# Mutating an antibody Fv against a Clostridium HNH domain-containing protein

Target, an HNH domain-containing protein from Clostridium: MPVYRKCTECGNKISLGSLCKCEEEKRRRTYKVYKTKRLQDSQERERQRFYSNKFWLNLSEEVKKDFFGMCLMCWNNELDISSQYTHHIQTTKERFDLRLCKENLVPLCDSCHKQVHKLMDKSHIEKINIQKKLKELSIKFKEEFY

Starting Fv, with heavy (HC) and light (LC) chains each numbered sequentially: VH: EVQLQQSGPELVQPGASVKISCKTSGYTFTSYRVHWVKQSHGKSLEWIGGIDPGNGETSYKQSFKDKATLTVDKSSSTAYMELNSLTSEDSAVYYCATETLEYWGQGTLVTVSA VL: DILLTQSPAILSVSPGERVSFSCRASQSVDMLLHWFQQRINGSPRLLIEYAIFRESGIPSRFSGSGSGTDFTLTINSVESEDIADYYCQQRDESPQTFGSGTKLEIK

In silico complex, binder last:
Amino acid sequence: MPVYRKCTECGNKISLGSLCKCEEEKRRRTYKVYKTKRLQDSQERERQRFYSNKFWLNLSEEVKKDFFGMCLMCWNNELDISSQYTHHIQTTKERFDLRLCKENLVPLCDSCHKQVHKLMDKSHIEKINIQKKLKELSIKFKEEFY
Amino acid sequence: EVQLQQSGPELVQPGASVKISCKTSGYTFTSYRVHWVKQSHGKSLEWIGGIDPGNGETSYKQSFKDKATLTVDKSSSTAYMELNSLTSEDSAVYYCATETLEYWGQGTLVTVSA
Amino acid sequence: DILLTQSPAILSVSPGERVSFSCRASQSVDMLLHWFQQRINGSPRLLIEYAIFRESGIPSRFSGSGSGTDFTLTINSVESEDIADYYCQQRDESPQTFGSGTKLEIK
Repeated sequence: MPVYRKCTECGNKISLGSLCKCEEEKRRRTYKVYKTKRLQDSQERERQRFYSNKFWLNLSEEVKKDFFGMCLMCWNNELDISSQYTHHIQTTKERFDLRLCKENLVPLCDSCHKQVHKLMDKSHIEKINIQKKLKELSIKFKEEFY
Repeated sequence: EVQLQQSGPELVQPGASVKISCKTSGYTFTSYRVHWVKQSHGKSLEWIGGIDPGNGETSYKQSFKDKATLTVDKSSSTAYMELNSLTSEDSAVYYCATETLEYWGQGTLVTVSA
Repeated sequence: DILLTQSPAILSVSPGERVSFSCRASQSVDMLLHWFQQRINGSPRLLIEYAIFRESGIPSRFSGSGSGTDFTLTINSVESEDIADYYCQQRDESPQTFGSGTKLEIK
């Protein structure tokens, strides 16, 4: 005689010893959430330590000085606006190995920095495009002054 | 240097079809979508659609879904647009362009004679 | 579809003058508004991307400004080679759309 139990998720009768599809899906979701969270927590802690590191803060200021204290995007429009942030063209989340690479670093004012991040969050194509443009502009600046 | 070279002018009769080519060079063909744009005499630029050369995925402006068919040939790095059931309203210059419209072909004049 | 309204339809200026082209979007496109130049018998040429980002090889007399719904292209000292039609374009929402254009003439 088959023995039944209630599914803990949907309440349907199922054979004892079997998993309901609802229960299987919950297990999969729970495991995926746990695995993703552990990875994200470890990576986020490492990024947090990076950004508070004095070596990064000194490199960030060195990069700003290399661009004469100017926002690179504003320079392209012939505006002399002070940089406030050193931006990673490819982010530390996507390419942590490039976090100290000067070719991956550009200085931006607050307004341009916010706009660049907005574009990078908009879509994959807009992200790739603005990353390309920033890299090209950095090269143009260095060719003109160095 | 990125170049998009389009096929030459077409003079066609109403009801016919035409296939315009767009041969690309100077970049990796499968890395960027190719877009097609219509320009009627005088002014308007109108996006027709785009194609991903890597997987053949297309998107079309709704008004062109039954008018245009976009294809690619990876081996020749060439995109194609076929226009069917031509009418005088289809007389225009047609451009191909790269994904963010940074590079454009020279245009192909299509004239549908009465 | 997002409507882009360009005004005026025709600008007539003397060489060396400053000129501004207006583009207004029917809804916010953030900064996903781009400017193109098209000379007679030529293909469109990208001038400004993302409202303000001047493309490589574009003369410094061209600049862009604005965000959201109101955008301006400016040529601060017009040259004869600038005789062309100018279009704005958005790609914030599909389908991509273009403005109707502004023709620049030299008096």

None of these antibodies was made or assayed; all structures and outcomes are computed predictions.

## Variant 1

The starting Fv, the first baseline, received HC R33D and LC I52V+E55L+E93D. The LC Ile52 backbone had hydrogen-bonded to target Asn77, and LC Glu55 had formed a salt bridge with target Lys133. The other two had no steady contacts.

The variant was predicted to be a far worse binder than the baseline. It could not be placed reliably on the target, so the lost salt bridge was only one possible cause.

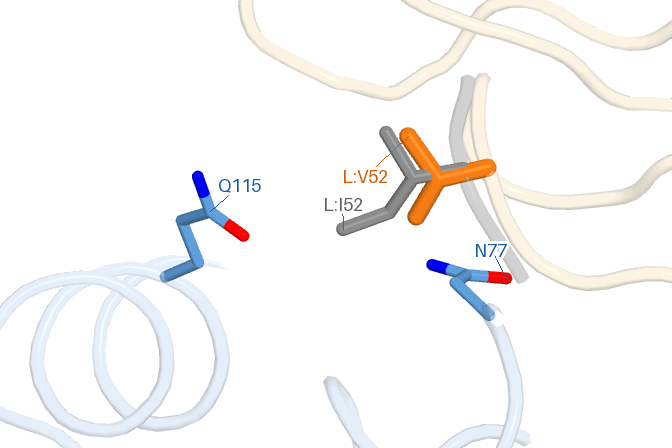
LC I52V near target Asn77 and Gln115, with the old side chain gray, the new one orange and target residues blue. Each close-up shows one of several predicted models, with close polar atoms joined by dashes; the text counts only contacts that most of the models share.

## Variant 2

LC L32I+R91G changed a leucine that lay against target Leu119, Lys122 and Glu126, and an arginine that paired with that same glutamate.

What the pair did to predicted binding was weaken it greatly. No dependable complex emerged. Glycine could not offset the target's negative charge, and isoleucine's earlier branch point may have fitted poorly.

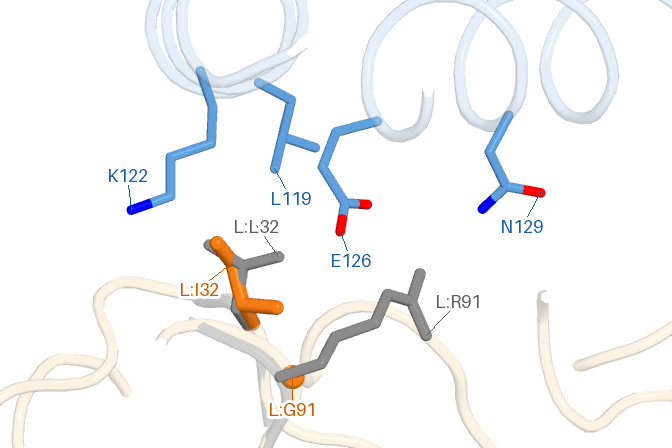
LC L32I+R91G laid onto the baseline pose, near target Leu119, Lys122 and Glu126.

## Variant 3

HC S31D+D52N was combined with LC R54Q+E93D. Only LC Arg54 had steady contacts, hydrogen-bonding with target Asn76 while sitting near the positive charge of target Lys140.

With these mutations, recognition of the target was expected to improve, and the variant became the baseline. LC Gln54 hydrogen-bonded to target Lys140, plausibly turning repulsion into attraction, though its effect was not isolated. Among other adjustments, HC Tyr32 met target Ile125 and LC Met31 met target Met73, while HC Glu102 lost its salt bridge to target Lys133.

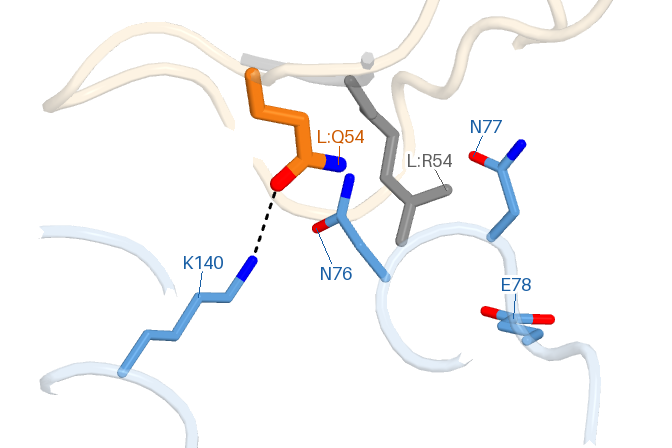
LC R54Q with target Asn76, Asn77, Glu78 and Lys140.

## Variant 4

Next came HC Y32M+T100A with LC L32M+Y50G. Both HC residues had touched target Ile125. LC Leu32 and Tyr50 had shared target Leu119 and Glu126, and the tyrosine also reached target Asn129, Ile130 and Lys133.

This variant was modelled as a much poorer binder than the baseline, with no trustworthy placement. Replacing a large ring with glycine probably left hydrophobic target surface uncovered, although the other mutations may have contributed.

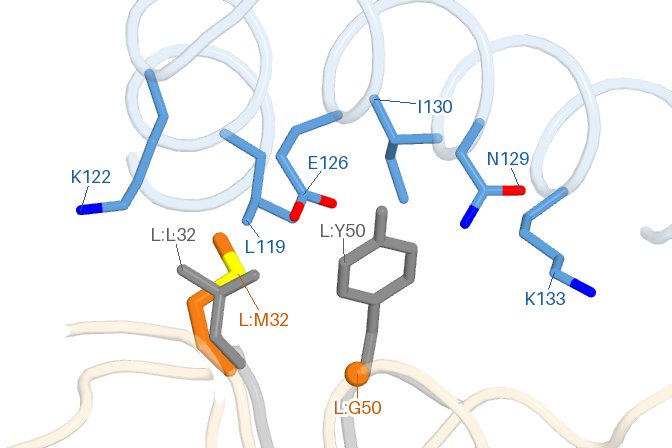
LC L32M+Y50G overlaid on the baseline pose, near target Leu119, Glu126, Asn129 and Ile130.

## Variant 5

HC T100F replaced a threonine touching target Ile125, and LC D30N neutralized an aspartate paired with target Lys118.

Their computed effect was to weaken binding sharply. The Fv adopted a different pose, with HC Phe100 against target Arg45, Glu46 and Arg49, and LC Asn30 lacking a steady partner. Added bulk, lost charge or both may have disfavored the original site.

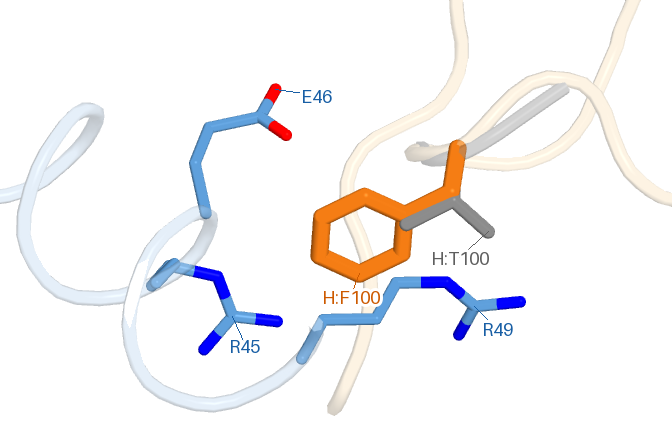
HC T100F near target Arg45, Glu46 and Arg49, with the old binder laid onto the new pose.

## Variant 6

HC E99W accompanied LC M31S+I52M+F53N. HC Glu99 had rested on target Ile125. All three LC residues had touched target Met73, with LC Phe53 also covering target Ile130, Lys133 and Leu137.

Once these were made, predicted recognition deteriorated severely. The complex was too uncertain to interpret, but small polar serine and asparagine were probably poor partners for a largely hydrophobic patch.

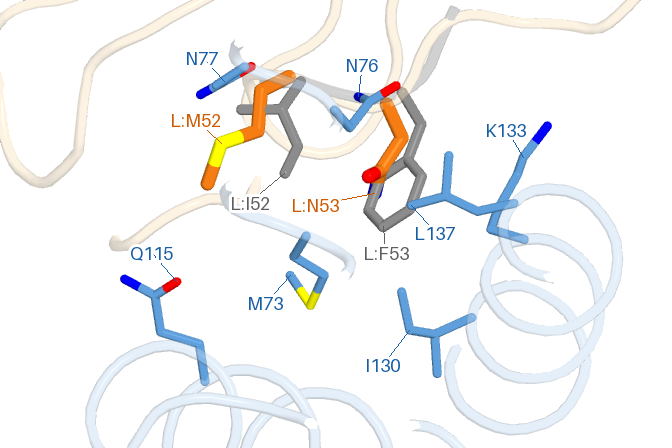
LC I52M+F53N on the baseline pose, beside target Met73, Asn77, Ile130 and Leu137.

## Variant 7

This variant carried HC E99L and LC L32V+Y50N+F53W. HC Glu99 had contacted target Ile125, while the LC residues together covered target Leu119, Glu126, Ile130 and their neighbors.

It was predicted to bind far less well than the baseline, and no convincing arrangement was found. Valine and asparagine may have supplied too little nonpolar surface, while tryptophan may have been too large.

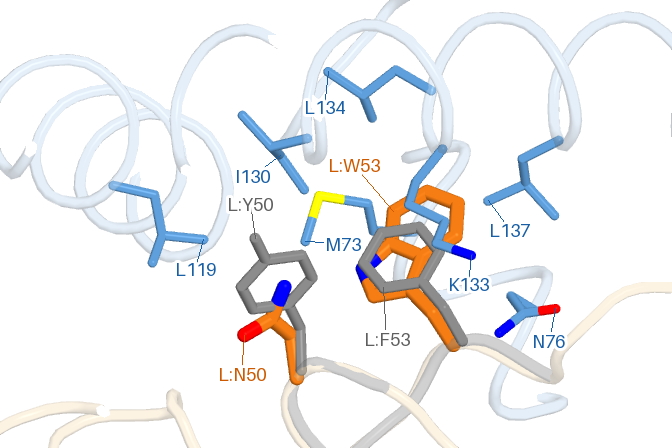
LC Y50N+F53W superimposed on the baseline pose, near target Met73, Leu119, Ile130 and Leu137.

## Variant 8

The mutations were LC L32Y+E49A+I52P+D92V. LC Leu32 and Asp92 had both engaged target Lys122, LC Glu49 had bonded to target Asn129 and Lys133, and the LC Ile52 backbone had hydrogen-bonded to target Asn76.

What they did to modelled binding was weaken it drastically, leaving the Fv's position unresolved. Alanine and valine offer no side-chain hydrogen bonds or charges, and proline restricts the backbone, so several causes were plausible.

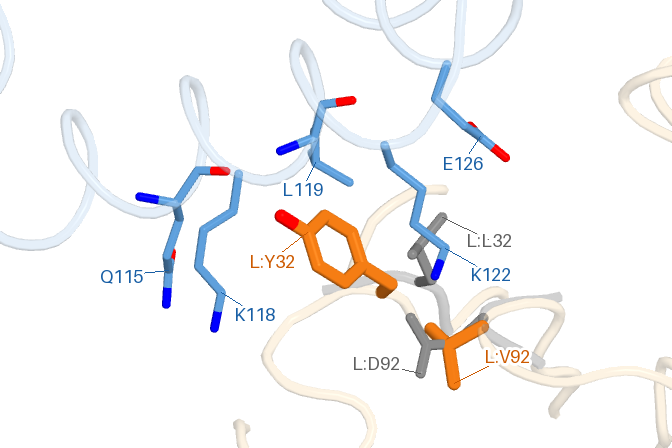
LC L32Y+D92V laid onto the baseline pose, near target Lys118, Leu119, Lys122 and Glu126.

## Variant 9

In LC M31F+L32M+E49I+E55Y, the first two positions had shared target Leu119. The two glutamates had formed salt bridges with target Lys133, and LC Glu49 had also hydrogen-bonded to target Asn129.

With this set, recognition was expected to deteriorate greatly. LC Phe31 lost target Leu119, and LC Met32 lost target Glu126. LC Ile49 still lay against target Lys133, which LC Tyr55 only grazed. Removing both acidic partners of that lysine, along with the hydrogen bond, probably outweighed contacts gained elsewhere.

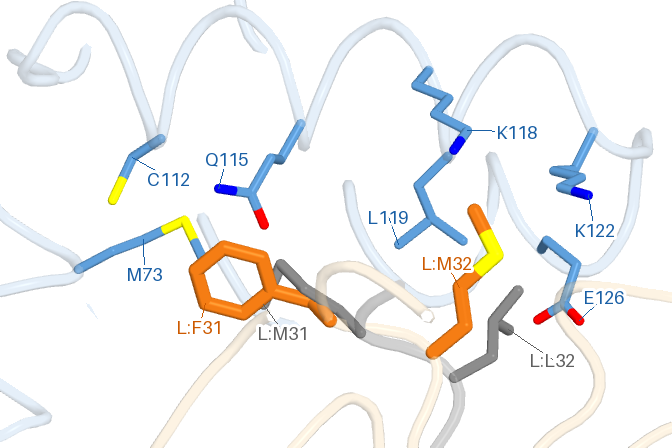
LC M31F+L32M with target Met73, Gln115, Leu119, Lys122 and Glu126.

## Variant 10

HC Y32F+T100A was joined by LC F53L+D92E. The HC pair had touched target Ile125, LC Phe53 had covered the patch around target Ile130, and LC Asp92 had paired with target Lys122.

The variant was computed to be a far weaker binder than the baseline, and it yielded no credible complex. These fairly conservative mutations suggested that side-chain shape and reach mattered as well as chemical class.

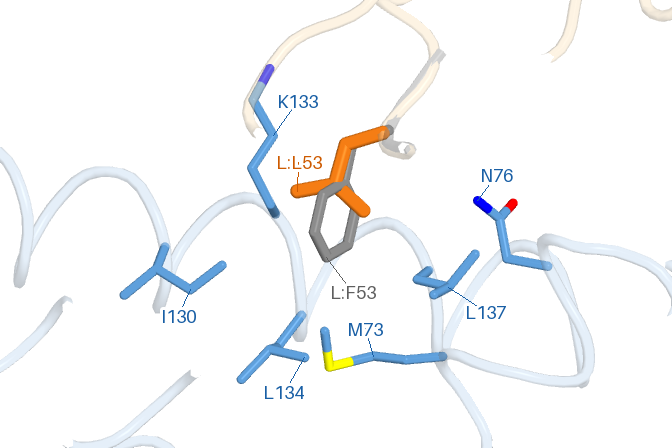
LC F53L on the baseline pose, among target Met73, Ile130, Lys133 and Leu137.

## Variant 11

HC Y32R came with LC M31S+E55D+D92E. HC Tyr32 had touched target Ile125, and LC Met31 had touched target Met73, Gln115 and Leu119. LC Glu55 and Asp92 had paired with target Lys133 and Lys122, respectively.

The predicted effect was to weaken binding greatly. Both salt bridges survived, but the pose shifted, LC Ser31 made only glancing contact, and HC Arg32 sat near target Lys132. Charge repulsion and reduced hydrophobic contact were likely contributors.

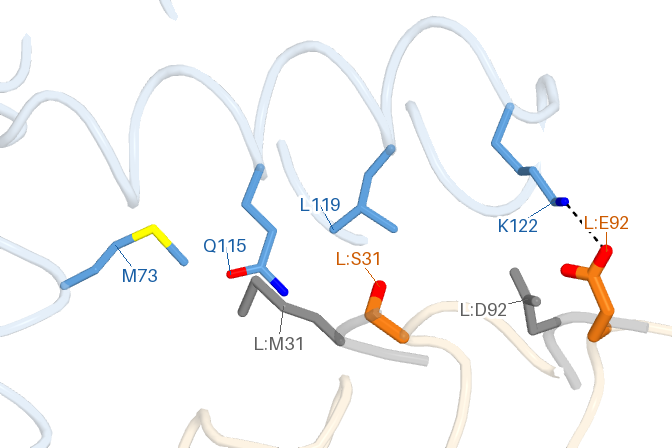
LC M31S+D92E with target Met73, Gln115, Leu119 and Lys122.

## Variant 12

LC F53W+D92S enlarged the ring against target Met73, Ile130, Lys133 and Leu137, and removed the acid paired with target Lys122.

After these mutations, modelled recognition deteriorated steeply, and the new contacts could not be established. Crowding by tryptophan, loss of the salt bridge, or both could have been responsible.

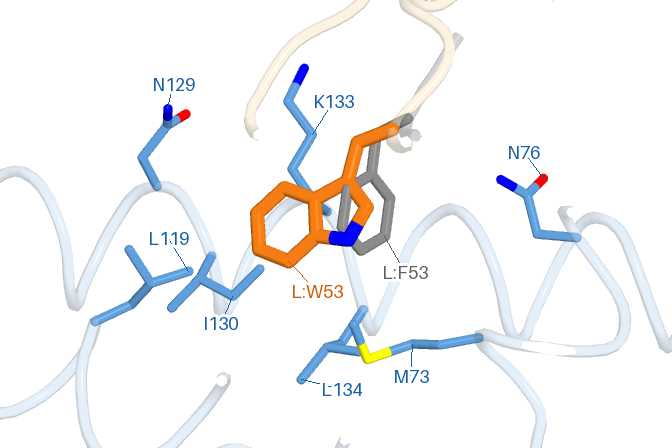
LC F53W overlaid on the baseline pose, near target Met73, Ile130 and Lys133.

## Variant 13

LC E49N+Y50L altered adjacent residues. The framework glutamate had hydrogen-bonded to target Asn129 and paired with target Lys133. The tyrosine had contacted target Leu119, Ile130 and Lys133 and hydrogen-bonded to target Glu126 and Asn129.

The variant was predicted to be a better binder than the baseline and replaced it. LC Asn49 kept the hydrogen bond and still touched target Lys133, while LC Leu50 lay against target Leu119, Asn129 and Ile130. The lost salt bridge and tyrosine hydrogen bonds therefore seemed dispensable in this pairing, although the contacts did not explain the gain.

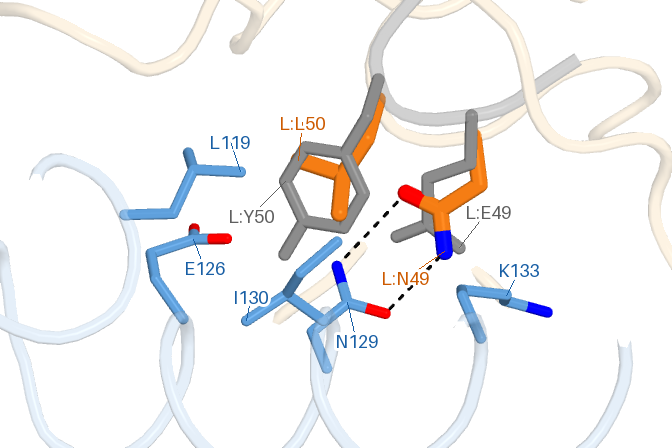
LC E49N+Y50L with target Leu119, Glu126, Asn129, Ile130 and Lys133.

## Variant 14

HC E102W and LC R91F replaced residues that had formed salt bridges with target Lys132 and Glu126, respectively.

What they did to computed binding was weaken it severely. HC Trp102 rested against target Asn129, and LC Phe91 against target Glu126. Aromatic contact with these polar residues apparently could not substitute for complementary charges.

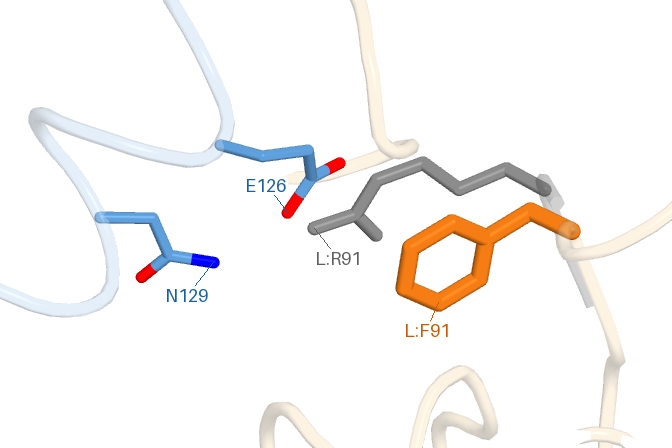
LC R91F with target Glu126 and Asn129.

## Variant 15

LC N49Y+E55G changed the asparagine hydrogen-bonded to target Asn129 and the glutamate paired with target Lys133.

With both in place, recognition was expected to deteriorate sharply, and no reliable binding geometry emerged. Glycine removed that lysine's remaining salt-bridge partner, and tyrosine may have been too bulky to preserve the hydrogen bond.

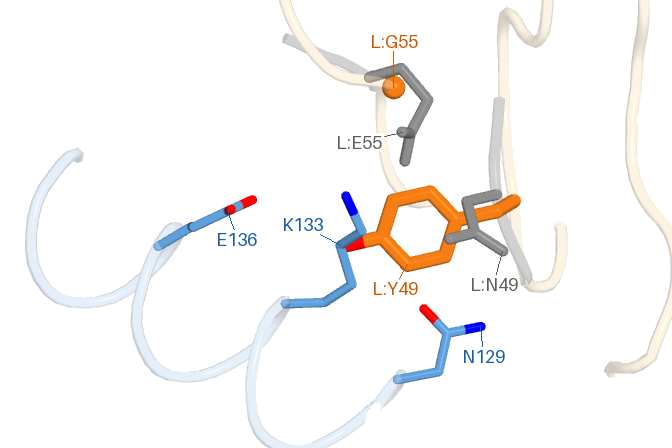
LC N49Y+E55G laid onto the baseline pose, near target Asn129, Lys133 and Glu136.

## The final design and what the predictions favored

Variant 13 was the best overall, carrying HC S31D+D52N and LC E49N+Y50L+R54Q+E93D. It was predicted to bind better than the starting Fv, with moderate confidence in its modelled interface.

Final Fv: VH: EVQLQQSGPELVQPGASVKISCKTSGYTFTDYRVHWVKQSHGKSLEWIGGINPGNGETSYKQSFKDKATLTVDKSSSTAYMELNSLTSEDSAVYYCATETLEYWGQGTLVTVSA VL: DILLTQSPAILSVSPGERVSFSCRASQSVDMLLHWFQQRINGSPRLLINLAIFQESGIPSRFSGSGSGTDFTLTINSVESEDIADYYCQQRDDSPQTFGSGTKLEIK

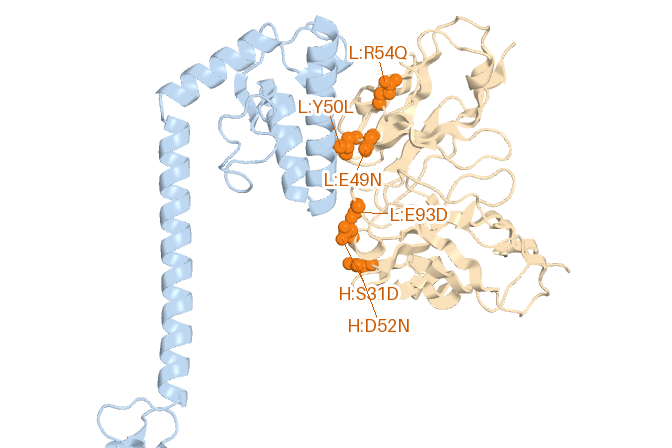
The final complex, with the target pale blue, the binder pale orange and side chains that differ from the start as orange spheres.

The predictions favored a hydrophobic center supplied by the light chain. LC Met31, Leu32, Leu50, Ile52 and Phe53 together covered target Met73, Leu119, Ile130 and Leu137, while HC Tyr32 and Glu99 touched target Ile125.

Around that center they favored complementary charges. Acids at LC 30, LC 92, HC 102 and LC 55 met target Lys118, Lys122, Lys132 and Lys133, respectively, and LC Arg91 met target Glu126. Neutral amides suited LC 49, beside target Asn129, and LC 54, near target Lys140.

The predictions argued against removing those salt bridges, placing positive charge beside target lysines, putting glycine or small polar residues in the hydrophobic center, resizing LC Phe53, or adding large aromatics at HC 99, 100 or 102. Because every variant combined mutations, each of these single-position preferences remained an inference.